# Tuning an antibody Fv against a bacterial ferredoxin domain

The target is a bacterial 2Fe-2S ferredoxin-type domain-containing protein.

Target sequence: MTMVTFISADGENRLEVDAPAGAVLLEVAQAAGQPLEGTCEGQMACSTCHVIVDAADFDRLPRASEDEEDMLDLAAAATRTSRLACQIILSEQLDALTVRIPGEFNNMQGM

Starting Fv, numbered sequentially along the heavy (H:) and light (L:) chains, with target residues left unprefixed: VH: EVQLQESGPSLVKPSQTLSLTCSVTGDSVSNYEWSWIRKFPGNKLEYMGYIDSYGSTEYHPSLKSRISITRDTSKNQYYLQLNSVTTEDTATYYCARVYPSYWGQGTSVTVSS VL: DIVLTQSPATLSVTPGDSVSLSCRASQSISYALHWYQQKSHESPRLLIKYVDIRVSGIPSRFSGSGSGTDFTLSINSVETEDFGMYFCQQEFNNESTFGGGTKLEIK

Here is the predicted structure of the unmutated complex.
């Protein structure tokens, strides 16, 4: 089991859930009511499942593929530890994972 | 696209505070992570620290006691303040977006009496 | 601190040669290694992230390899615009350090 912590965009809300090994983080997030759309249904054709991985956890994940990195280059407000939730599979070795939901994606207009 | 431009003094006296400004266009400084890096004479690069989209900072441990990185989202700028400088702080200073990585042109700073 | 040692310090070649630049880490950094190019009077430009992922717009003659402690940047058929400094950077465990650089110069 992995203890997954979701942090809201403003950092003020935290939600902890347990997820089994083999679970896809996007599906865990959606089941927990997190605002991640995954508009390409996990096919890595967009960046709508962008999450910011806690710096302490980032290097414990398998590295992103070239395709994922290409999509992250297009993500609004991307950081060094950004990942696509559809590409994160929880391993048996991962006891905890903290991610933050970005506040706005692909919108630099200021509304 | 994104553009970063460093500005500030080119000469600072020892024991004074070095203050630099990075002016950002093409992105909002309230998005992404924004860093300061310096290049010493002899081509040695040092990562100084960054400010994240929430305004939180991380600093190189050797600088932690005298560095400050701040931002002004209304001016779309972020800043480096390095206290108590010595001649060893003589370097070219760069501001950079952390990811995707993109660097300003750099500004040369000499610390000398 | 994690030390990155780049070798050789200087590499003199003729356009058209193929070259390899080495970066060695003092401890394992997994795949957290990036390569930069800095031409004279320019800022550093990211070429390759995470060992072998070429950044958009970087020519295919640039490639990277390695893992753990030993990493290589390869330039297949050097062009005149490739001369300059090359730096490796590590970002393992939320820390960042740079190698001392390799100068690629015309023979």

All structures and outcomes here are computed, and none has been tested by experiment.

## H:Y32I, H:Y54D and H:V98D

This mutant scores far below the starting baseline. H:Y32 originally rests on A77 and H:Y54 on R100, while H:V98 grazes R80. With both rings gone and two acids added, no reliable complex is predicted, and the changes cannot be judged separately.

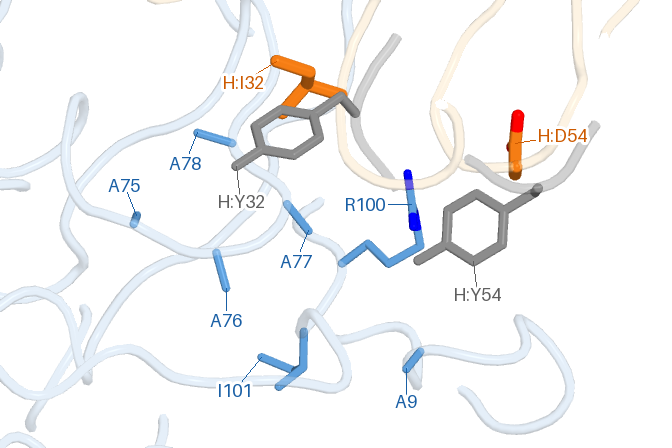
H:Y32I and H:Y54D near A77 and R100, with old side chains gray, new ones orange and target residues blue. Only one of the repeated predictions is pictured each time, with dashes for its possible hydrogen bonds; the discussion ignores those that don't recur across predictions.

## H:D27M

Predicted binding is reduced. The aspartate only brushes M108, and methionine finds no lasting partner. Elsewhere, H:D52 gains a salt bridge to R100 while H:N31 leaves A77, a trade that does not clearly explain the decline.

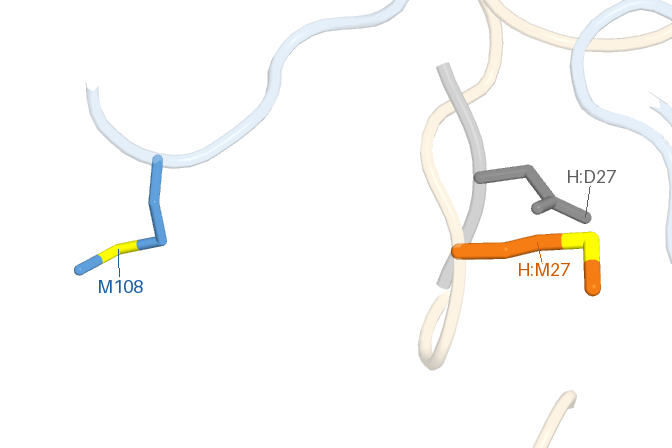
H:D27M beside M108.

## L:K49R, L:V51L and L:D52N

The calculation strongly disfavors this mutant. In the baseline, L:K49 forms salt bridges with E69 and D73, L:D52 forms one with R63, and L:V51 skims R63. The mutant has no dependable pose, perhaps because reshaping one charge and removing another upsets this pairing.

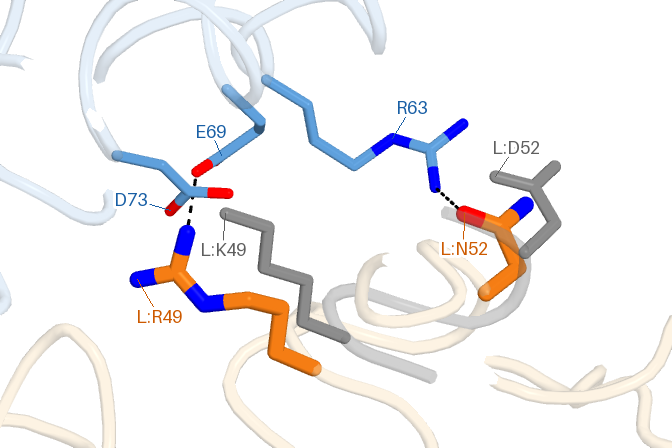
L:K49R and L:D52N with R63, E69 and D73.

## H:E33Q

The mutant comes out far behind in the prediction. H:E33 lies against T79, and the similarly sized glutamine yields no trustworthy complex. That suggests the negative charge matters, possibly because R80 is nearby.

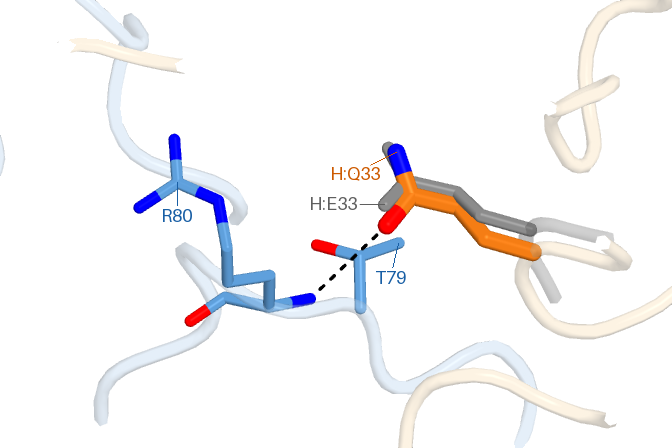
H:E33Q next to T79 and R80.

## H:Y54F

Predicted binding improves, and this mutant becomes the baseline. Phenylalanine keeps tyrosine's contact with R100 and adds I52, while H:N31 gains a hydrogen bond to E104. Without its polar hydroxyl, the ring probably suits the greasy isoleucine better.

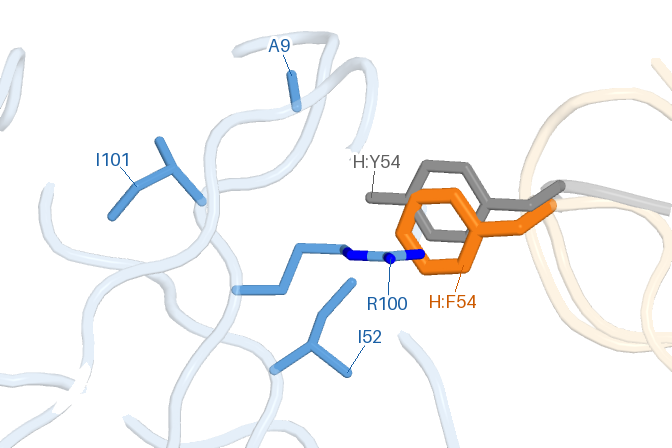
H:Y54F with I52 and R100.

## L:D52N, L:E91H and L:N93R

The modelled interaction gets weaker. L:N52 holds R63 by a hydrogen bond instead of a salt bridge, L:H91 still bonds to R80, and L:R93 keeps the backbone bond to D59. H:V98 settles against R80, but the H:N31–E104, H:E33–R80 and H:Y99–L72 contacts go. Making the binder more positive near two target arginines may be the cost.

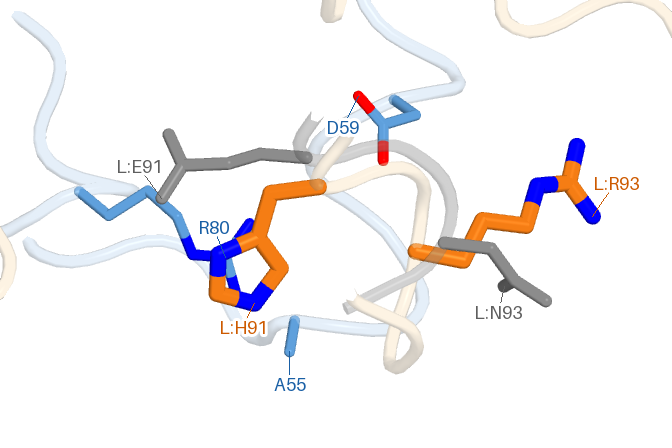
L:N93R and L:E91H among A55, D59 and R80.

## L:Y31I

This change scores far below the baseline. The tyrosine in CDR-L1 lies against R63, whereas isoleucine leaves the complex without a credible pose. A flat ring likely supports arginine in a way that a short, branched side chain cannot.

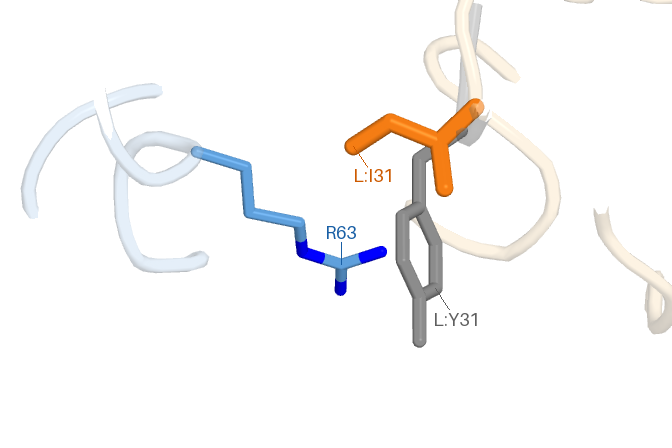
L:Y31I beside R63.

## H:S30R

Predicted binding is essentially unchanged, so the baseline stays. Serine has no regular partner, and the longer arginine just reaches F105 and M108 while the H:N31–E104 bond disappears. Such glancing contact seems to add little.

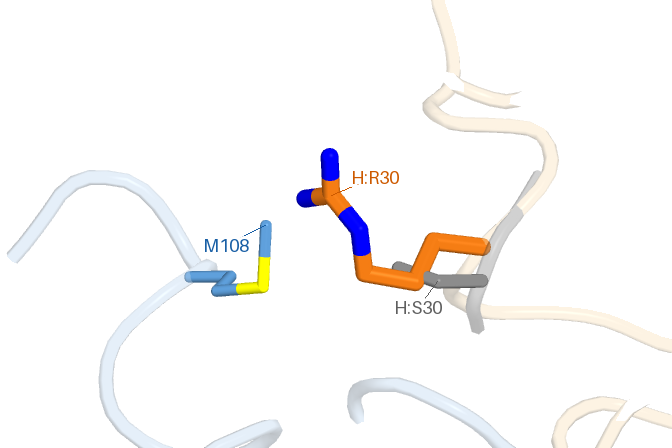
H:S30R near M108.

## H:P100S, L:I53M and L:N93Q

This combination falls far behind in the prediction. Beforehand, H:P100 sits on D73, L:I53 covers E66 and E69, and L:N93 makes a backbone hydrogen bond to D59. Afterward, no placement is convincing. Losing proline could loosen CDR-H3, but this mutant alone cannot show that.

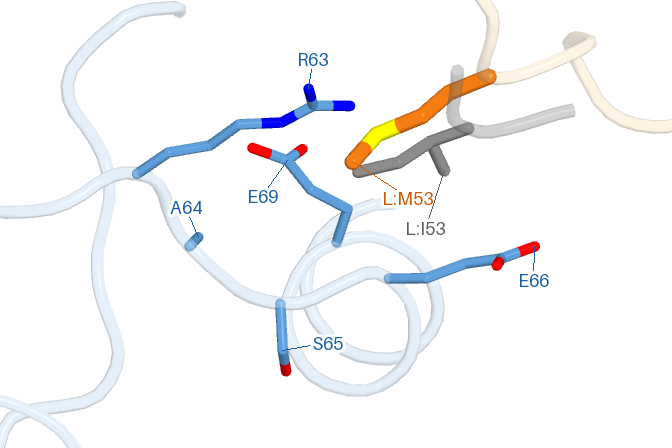
L:I53M with R63, E66 and E69.

## H:E33I

The modelled interaction gets much weaker. In this baseline, glutamate touches T79 and accepts a hydrogen bond from the R80 backbone. Isoleucine cannot make that bond and gives no reliable pose. With glutamine also disfavored, the carboxylate itself appears important.

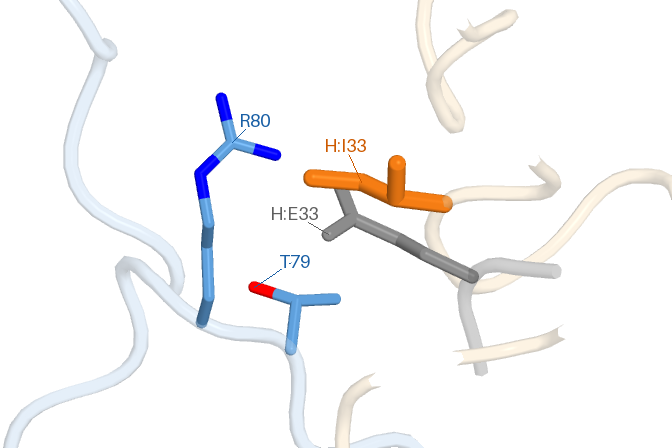
H:E33I next to T79 and R80.

## H:Y99I, H:P100N and L:N94V

Predicted binding is sharply reduced. H:Y99 normally hydrogen-bonds to E69 and D73 while nestling among L72, A78, T79 and R80. H:P100 meets D73, and L:N94 touches A55 and bonds to R80. The mutant has no dependable pose, plausibly because so much polar contact and packing go at once.

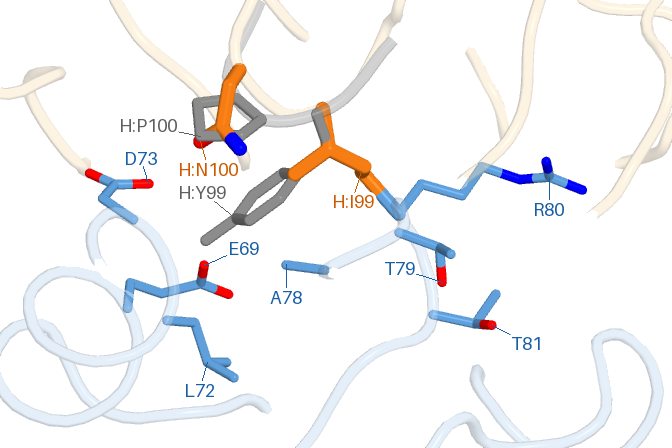
H:Y99I and H:P100N amid E69, L72, D73 and R80.

## H:Y32R, L:I53M and L:N93Q

The mutant comes out ahead in the prediction, and all three changes enter the baseline. Where tyrosine leaned on A77 and A78, H:R32 presses against A76 and hydrogen-bonds to the backbone of A75, A76 and A78. Alanine side chains offer no polar partners, but the loop's carbonyls suit arginine's donors.

L:M53 adds R63 to its E66 and E69 contacts, and L:Q93 keeps the backbone bond to D59. Packing also grows around P62, R63 and R80, though the H:N31–E104 bond is lost. Credit cannot be divided here, but both light-chain changes are evidently tolerated, which points to H:P100S as the earlier problem.

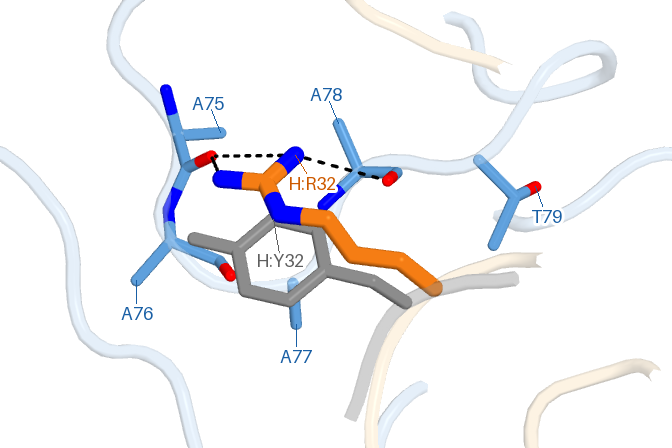
H:Y32R against the loop from A75 to T79.

## H:Y99F

The calculation disfavors this change. Phenylalanine keeps most of the packing, and L:Y50 picks up F58, but the hydrogen bonds to E69 and D73 vanish. Unlike at H:54, the hydroxyl here has acidic partners, which probably explains its value.

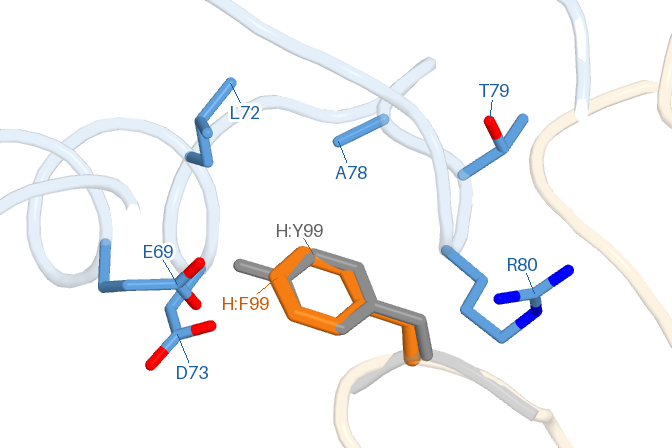
H:Y99F with E69, L72, D73 and R80.

## H:D27K, H:F54L and L:F92L

This mutant scores far below the baseline. The pose shifts, and H:K27 forms a salt bridge with D73, whereas the aspartate only skimmed A76. H:L54 loses I52 and R100, and L:L92 scarcely reaches D59, where its ring used to rest. H:N31 leaves its A77 packing for bonds to the alanine loop's backbone, while H:R32 loses its A75 bond and A76 packing. The new polar contacts apparently cannot repay those losses.

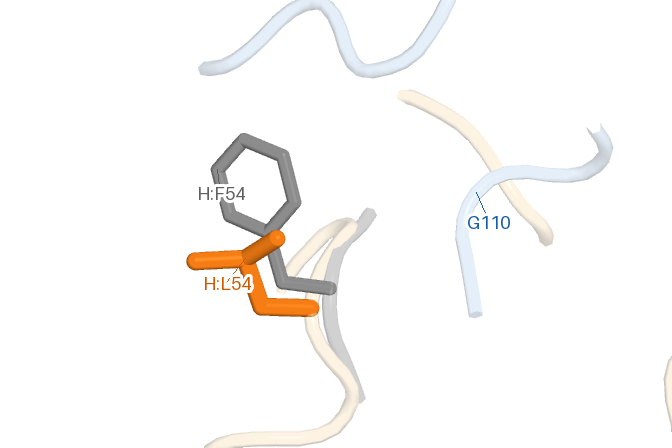
H:F54L near G110, with the old binder laid onto the new pose.

## H:N31L

The modelled interaction gets stronger, and the change joins the baseline. Asparagine and leucine both rest on A77, so the contacts alone do not explain the gain. A nonpolar side chain may simply be a better match for alanine's methyl group.

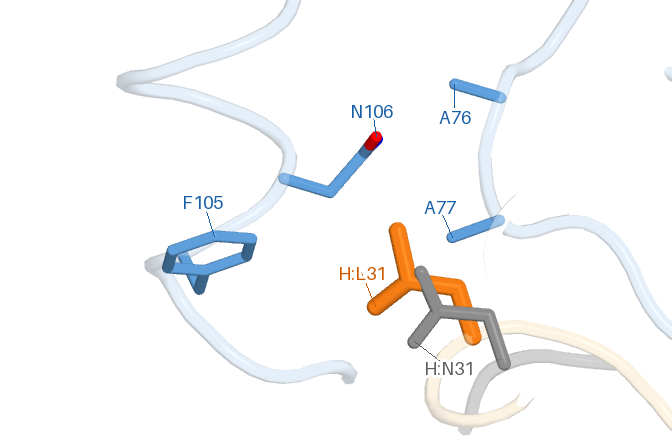
H:N31L near A76, A77, F105 and N106.

## H:R32Y

Restoring tyrosine reduces predicted binding. The ring returns to A77, giving up arginine's hydrogen bonds to the A75, A76 and A78 backbone. This reversal isolates H:R32 and supports its share in the earlier gain.

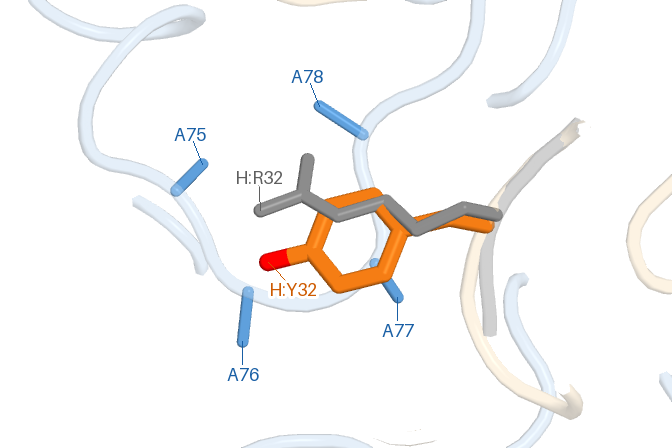
H:R32Y beside the loop from A75 to A78.

## L:E91D

The mutant is about level in the prediction and is not kept. Aspartate, like glutamate, touches R80 and makes a backbone hydrogen bond to it. With the charge preserved, side-chain length seems to matter little.

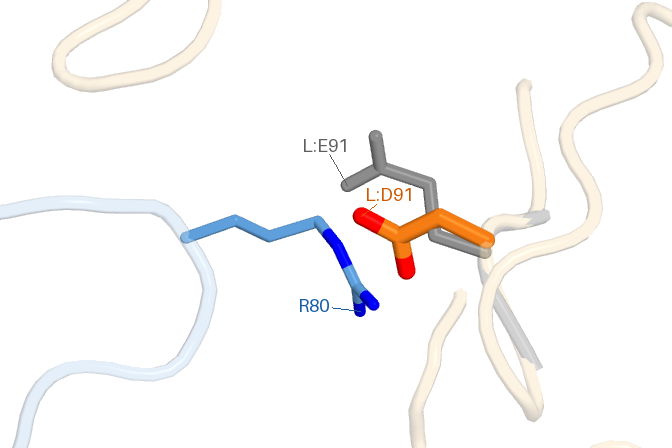
L:E91D beside R80.

## L:A32S

Predicted binding barely moves, and the baseline stands. Alanine has no consistent contact, while serine adds a hydrogen bond to D59. That bond may only replace one the aspartate would otherwise make with water.

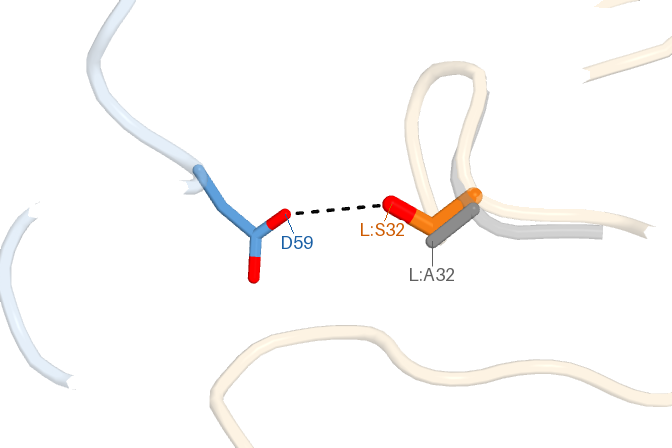
L:A32S beside D59.

## The resulting design

The best design carries H:N31L, H:Y32R, H:Y54F, L:I53M and L:N93Q. It scores far above the start, and its interface is predicted with confidence.

Final sequences: VH: EVQLQESGPSLVKPSQTLSLTCSVTGDSVSLREWSWIRKFPGNKLEYMGYIDSFGSTEYHPSLKSRISITRDTSKNQYYLQLNSVTTEDTATYYCARVYPSYWGQGTSVTVSS VL: DIVLTQSPATLSVTPGDSVSLSCRASQSISYALHWYQQKSHESPRLLIKYVDMRVSGIPSRFSGSGSGTDFTLSINSVETEDFGMYFCQQEFQNESTFGGGTKLEIK

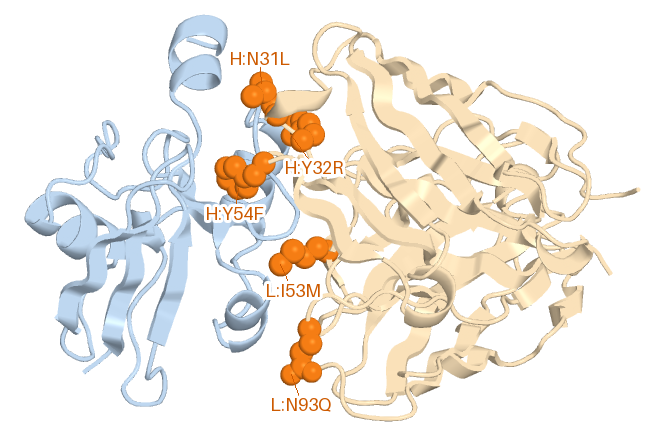
The final complex, with the target pale blue, the binder pale orange and side chains that differ from the start as orange spheres.

## What this target wants

On the heavy chain, the predictions favor arginine at H:32 for the alanine loop's backbone, leucine at H:31 against A77, and phenylalanine at H:54 against I52 and R100. They also favor glutamate at H:33 by T79 and R80, and tyrosine at H:99, with its hydroxyl serving E69 and D73. Indirect evidence supports keeping H:P100.

On the light chain, they favor tyrosine at L:31 against R63, while L:91 accepts either acid. The charge pairs of L:K49 with E69 and D73, and of L:D52 with R63, look worth preserving, although neither is tested alone. L:Y50, L:M53, L:F92, L:Q93 and L:N94 complete the interface, with their individual worth unresolved.

The calculations argue against neutralizing H:33, removing the H:99 hydroxyl, putting methionine at H:27, or trading contacting rings for aliphatic side chains. Extra contacts from H:R30 or L:S32 bring no predicted benefit.